# Designing a minibinder against ribosomal protein uL22

An exposed β-strand poses a double chemical problem: its backbone needs precisely aligned hydrogen-bond partners, while the side chains around it mix greasy, polar and charged surfaces. This site on large ribosomal subunit protein uL22 is such a strand, lying beside a helix, and the binder is a 63-residue miniprotein. All structures and binding outcomes here are computational estimates, and none has been measured.

Target: MAKGHRSQIKRERNAQKDTRPSAKLSYARVSVQKACFVLDAIRGKDVQTALAILAYNPRYASGVIEKLLKSAIANAENNNGMNTENLYIAECYANKGPTMKRVRPRAQGRAYRIEKRMSHITIVLDER

Starting binder: GLSPREILIRAVAEAQANPGSEEARQRAEEAMRAAADQGVNFFPIELIVNGRPVYILYFEEDH

Modelled complex:
């Protein structure tokens, strides 16, 4: 069956992606939209260029993503034996996390609820 | 009982100790969601090392 062959190829590609060094941050205090904006700026870049972009971007999401990228780089070097000079961002994406309604205690004895949009952010590195 | 922070620490440690256990992974996920619901400021990173998860958990002050 011709369709079975293509399904097999997709499974093999997905399994191969699972072995590349990656880092995932769950429950990030960044909306998916803000995370995606920053991720778009670094997708496909070598890690040195990506770090520079993140370091000079004043947005909160850039700081969060920078921390995650540093963890992914350390993973690639320490656990996969990869050379940082050859690393690039092969994939990066954000998924919508929950919207949390936080209750903040007030000095006046009244609490109120605020909404916190969250995301789950993934960076996958590879060598060139 | 244990605080949401303490529950989260223990669940992640169990998941790290049992990397092939989907049950331990699910308990860690539930603990992360519960901690987030309670406003705990944490920074949970999951690394994939040769196809297996490694968990790093940080706590940050709420600013």
């Amino acid at each position: 069956m011709a369709k079975g062959h293509r399904s097999q190829i997709k499974r093999e590609r997905n399994a191969q992606k699972d072995t590349r060094p990656s880092a995932k941050l769950s429950y990030a205090r960044v909306s998916v939209q803000k995370a995606c904006f920053v991720l778009d700026a670094i997708r496909g870049k070598d890690v040195q260029t990506a770090l520079a972009i993140l370091a000079y971007n004043p947005r909160y999401a850039s700081g969060v993503i920078e921390k995650l990228l540093k963890s992914a780089i350390a993973n690639a070097e320490n656990n996969n034996g990869m050379n940082t000079e050859n690393l690039y961002i092969a994939e990066c994406y954000a998924n919508k996390g929950p919207t949390m309604k936080r209750v903040r205690p007030r000095a006046q004895g009244r609490a109120y609820r605020i909404e916190k949009r969250m995301s789950h952010i993934t960076i996958v590195l590879d060598e060139r | 009982g244990l605080s949401p922070r303490e529950i989260l620490i223990r669940a992640v440690a169990e998941a790290q100790a049992n990397p092939g256990s989907e049950e331990a992974r699910q308990r860690a996920e539930e603990a992360m969601r519960a901690a987030a619901d309670q406003g705990v400021n944490f920074f949970p990173i999951e690394l994939i090392v040769n196809g297996r998860p490694v968990y790093i958990l940080y706590f940050e002050e709420d600013h």

Initially, the binder's first strand pairs with target Ser22, Lys24 and Ser26, while its second helix lies over target Tyr27. Each trial edits the parent, the best design so far.

## The paired strand and its neighboring helix

Trial 1 combines R33F, L47K and D62P, and predicted binding is reduced. In the parent, helix residue Arg33 rests on target Tyr27 and Pro98, strand residue Leu47 lies against target Ala23, Ser71 and Asn75, and loop residue Asp62 has no lasting contact. The variant has no reliable pose. Burying lysine in leucine's place could be costly, but the edits cannot be separated.

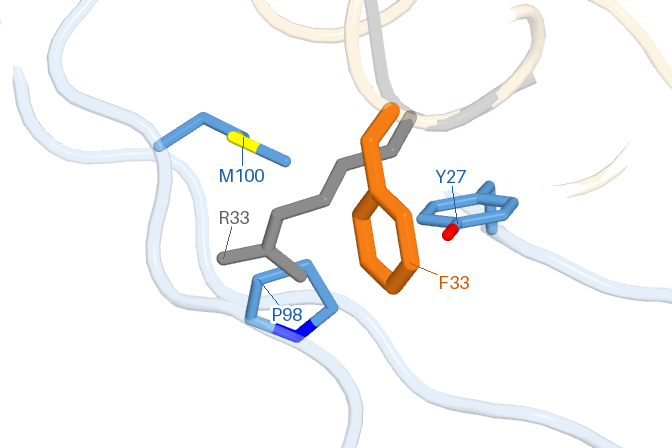
R33F near target Tyr27, Pro98 and Met100, with the variant overlaid on the parent's pose (old side chain gray, new orange, target blue). Throughout, dashed lines are the polar contacts of just the one model drawn; the discussion ignores those that don't recur across predictions.

In trial 2, E46D is predicted to be deleterious. Binder Glu46 pairs through its backbone with target Lys24; with aspartate, the binder cannot be placed confidently. The charge is unchanged, so aspartate's shorter reach or poorer strand propensity may be responsible.

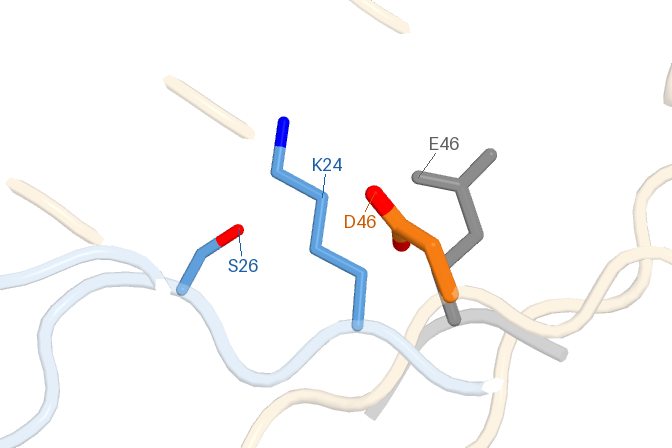
E46D beside target Lys24 and Ser26.

Trial 3 makes M32K and I48T, and predicted binding is improved. Lys32 lies on target Tyr27 as methionine did. Thr48 keeps the backbone bonds to target Ser22 and Asn75, adds another hydrogen bond to Ser22 and touches target Asp18. Binder Arg25 also no longer sits near the like-charged target Lys24. Neither edit can be credited alone, and both enter the parent.

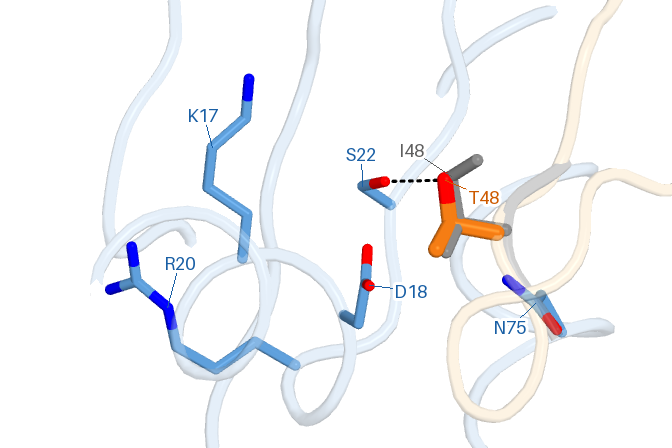
I48T near target Asp18, Ser22 and Asn75.

With F42Y and N50Y, trial 4 is expected to be a much weaker binder. The parent's Phe42 sits against target Tyr27, whereas loop residue Asn50 only grazes target Asp18, Asn79 and Asn80. The variant yields no dependable pose to inspect.

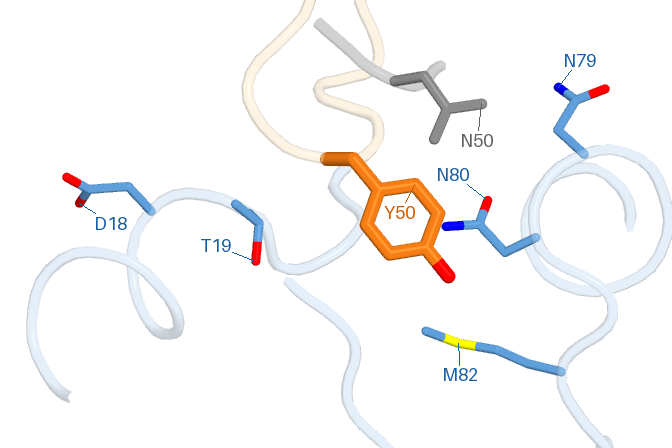
N50Y near target Asp18, Asn79 and Asn80.

Trial 5 isolates F42Y, which is predicted to be strongly deleterious, again without a trustworthy pose. One added hydroxyl therefore suffices for a large predicted loss. Perhaps the space beside target Tyr27 offers it neither room nor a hydrogen-bond partner.

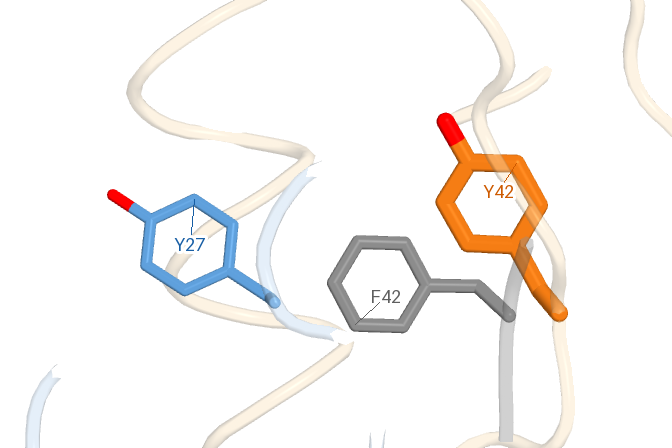
F42Y beside target Tyr27.

## Around Tyr27 and the far end of the strand

R33M, in trial 6, reduces predicted binding. Binder Arg33 now touches only target Tyr27, while methionine also reaches Pro98 and Met100, and binder Asn41 gains a hydrogen bond to target Arg29. These added contacts do not explain the loss.

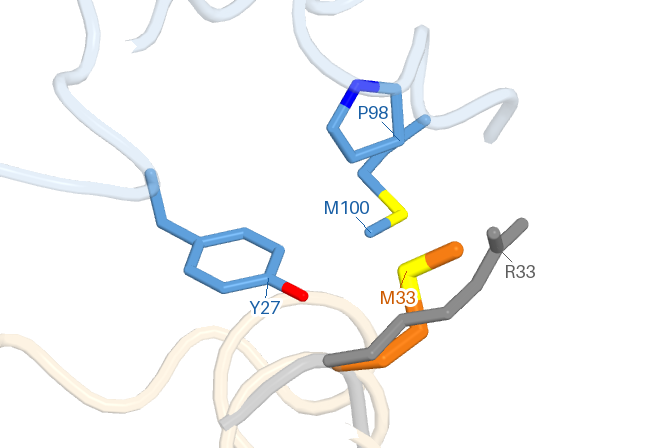
R33M with target Tyr27, Pro98 and Met100.

Trial 7 introduces V49Q and is expected to be a weaker binder. Val49, ending the paired strand, leans on target Asn79. Glutamine keeps that contact, reaches target Pro21 and hydrogen-bonds to target Asn80. An exposed hydrogen bond competes with water, so it may not repay the loss of a compact, strand-favoring valine.

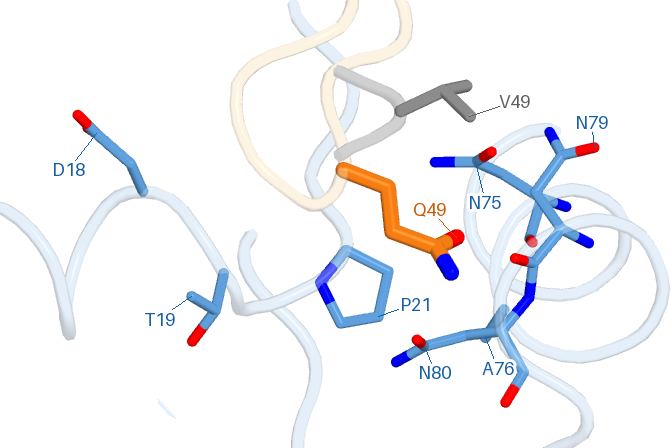
V49Q near target Pro21, Asn79 and Asn80.

In trial 8, A36L, G51N and Y58E are together predicted to be deleterious. Leu36 adds target Met100 to alanine's contacts with Tyr27 and Met118. Asn51, like glycine, merely brushes target Asp18, and Glu58 forms a new salt bridge with target Lys67. However, binder Asp37 leaves Met100 and binder Gly39 loses its backbone bond to target Arg29. Leucine may displace the helix, though any of the edits could contribute.

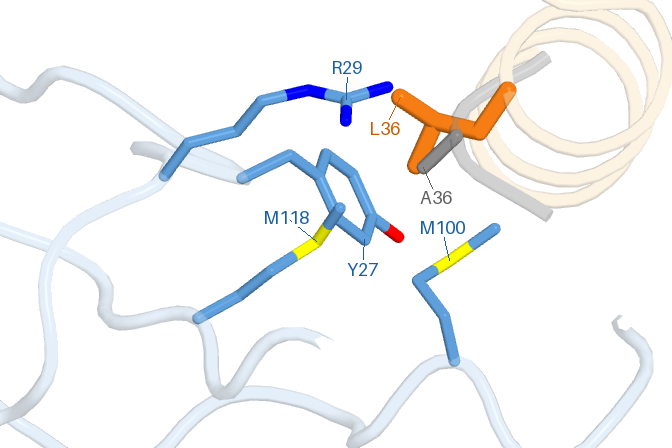
A36L among target Tyr27, Arg29, Met100 and Met118.

Trial 9 makes R33D, and predicted binding is sharply reduced, with no convincing pose. Arginine can lay its long chain and positive tip against the ring of target Tyr27. Methionine lacks the charge, and aspartate reverses it while also losing the reach, which may explain why it fares worse still.

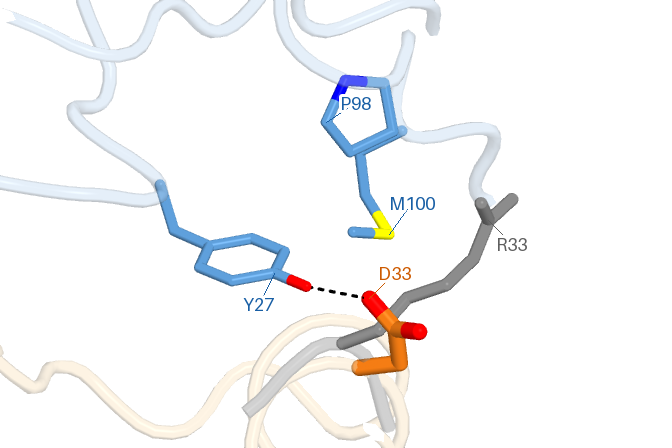
R33D near target Tyr27, Pro98 and Met100.

## The strand's center and flanking contacts

P44V, in trial 10, is predicted to be beneficial and joins the parent. Valine retains the backbone bond to target Ser26, though not proline's packing there. Binder Ile45 gains contacts with target Leu25 and Lys67, and binder Glu60 trades its Lys67 salt bridge for a hydrogen bond to target Tyr60. Binder Glu29 loses its hydrogen bond to target Tyr27, and Thr48 its backbone pairing with target Ser22. Valine suits a strand better than proline, so it plausibly lets this segment seat more closely.

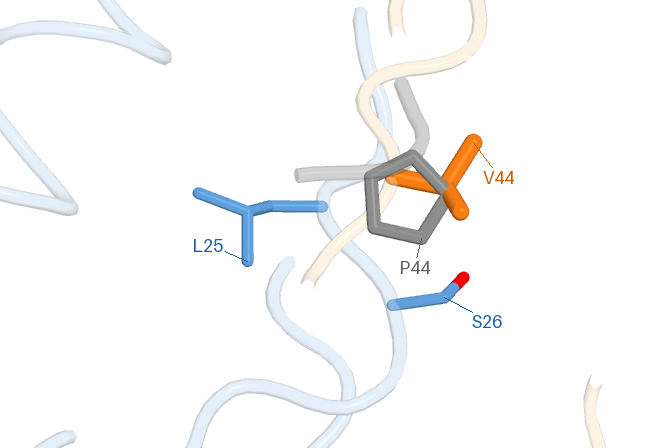
P44V beside target Leu25 and Ser26.

Trial 11 brings A36V, T48I and I56Q, and is expected to be a stronger binder. Val36 adds target Met100 to alanine's contacts, with less bulk than leucine. The restored Ile48 keeps the backbone bond to target Asn75. On the second strand, Gln56 hydrogen-bonds to target Ser71, which isoleucine scarcely reached, and binder Glu29 regains its bond to target Tyr27. All three edits are carried forward, their individual shares unknown.

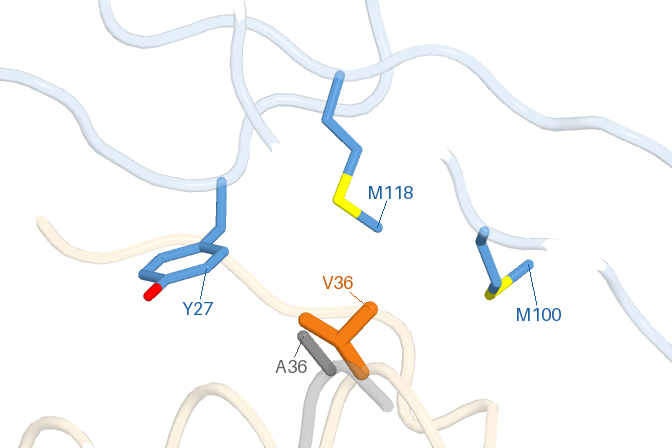
A36V with target Tyr27, Met100 and Met118.

For L47A and I48E in trial 12, predicted binding is reduced. Ala47 gives up leucine's packing against target Ala23, Ser71 and Asn75, only skimming Ser22 and Asn75. Glu48 loses the backbone bond to Asn75. Together they appear to loosen this end of the strand.

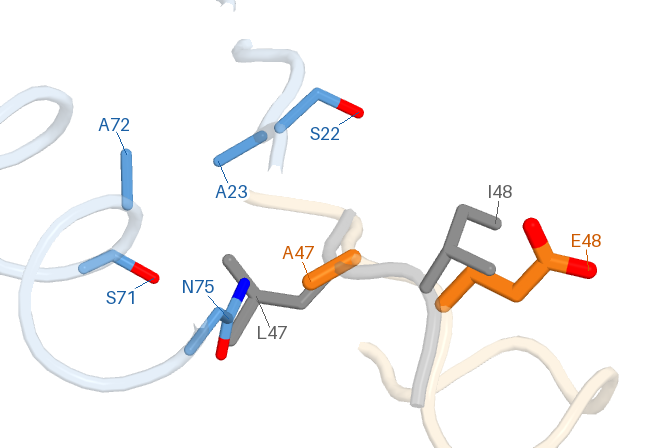
L47A and I48E near target Ser22, Ala23, Ser71 and Asn75.

Trial 13 combines V36I, V40Q and F43T, which are predicted to be strongly deleterious. Ile36 loses target Met100, while loop residue Gln40 preserves valine's backbone bond to target Arg29. Thr43 keeps target Leu25 but loses phenylalanine's contact with Lys67. Binder Ile45 also leaves target Lys67 and Leu68, and Gln56 loses its bond to Ser71. Removing the large ring may weaken packing along the target helix, although F43T is not tested alone.

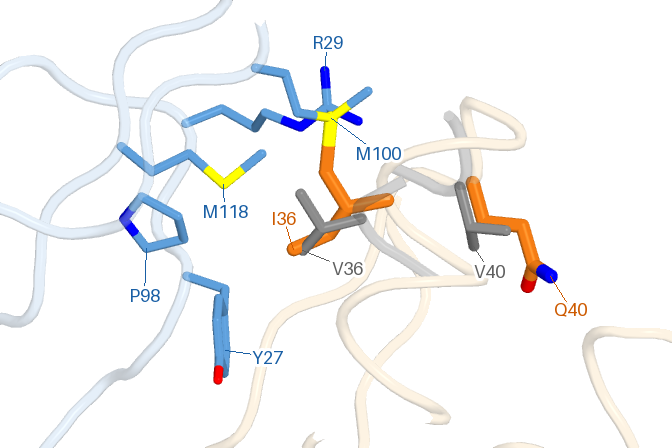
V36I and V40Q near target Tyr27, Arg29, Met100 and Met118.

## The rim of the interface

N41Q, F42Y and E60F make up trial 14, expected to be a far weaker binder. The parent's Asn41, Phe42 and Glu60 meet target Arg29, Tyr27 and Tyr60, respectively, but the variant has no credible pose. F42Y alone could account for this, so little is learned about the other edits.

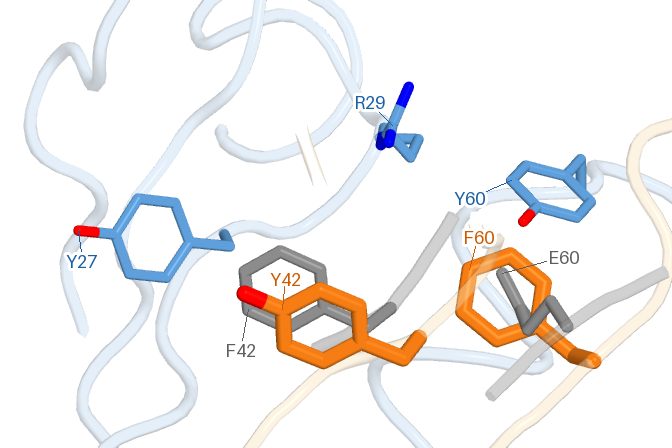
E60F and F42Y near target Tyr27, Arg29 and Tyr60.

In trial 15, D37A and N50H are predicted to be neutral, and the parent is retained. Neither aspartate nor alanine at binder position 37 holds a steady contact. His50 settles against target Asn79, which asparagine only grazed, but this peripheral contact seems to add little.

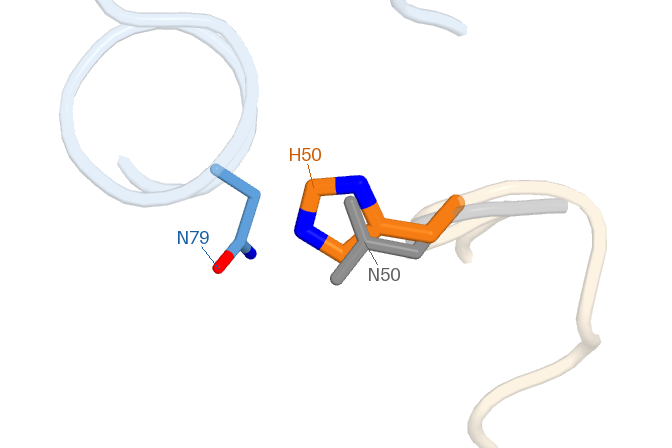
N50H beside target Asn79.

Trial 16 makes N41K, L47Q and E60K, and predicted binding is reduced. Lys41 still meets target Arg29, now pairing like charges. Gln47 keeps leucine's neighbors and bonds to the backbone of target Ser71, while Lys60 touches target Tyr60 without glutamate's hydrogen bond. Added positive charge near a basic surface and the loss of nonpolar leucine are both plausible costs.

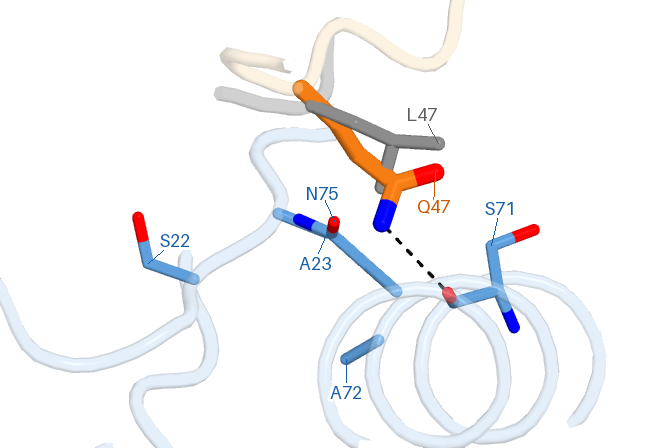
L47Q near target Ala23, Ser71 and Asn75.

## What the site favors

The best design comes from trial 11 and differs from the start by M32K, A36V, P44V and I56Q. It has a confidently modelled interface and is expected to be a much stronger binder.

Final binder: GLSPREILIRAVAEAQANPGSEEARQRAEEAKRAAVDQGVNFFVIELIVNGRPVYQLYFEEDH

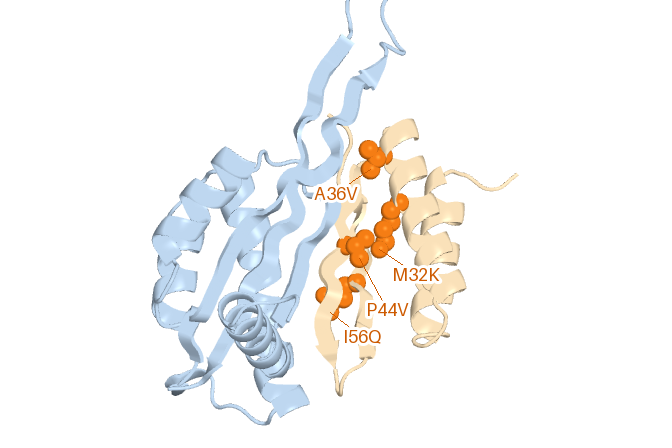
The final complex, with the target pale blue, the binder pale orange and side chains that differ from the start as orange spheres.

The predictions favor a regular binder strand, with Val44 and Glu46 pairing with target Ser26 and Lys24, and Ile48 bonding through its backbone to target Asn75. Nonpolar Phe43, Ile45 and Leu47 cover target Leu25, Ala23 and the adjacent helix. Around target Tyr27, the predictions favor binder Phe42 and the long, positive Arg33. Lys32, compact Val36 against the target methionines, and polar Gln56 at target Ser71 also fit, though each is supported only in combination.

The clearest substitutions to avoid are tyrosine at binder position 42, aspartate at 33 or 46, methionine at 33, proline at 44 and glutamine at 49. Combined edits also caution against shrinking Phe43 or Leu47, or making them polar. Extra contacts alone do not guarantee better predicted binding.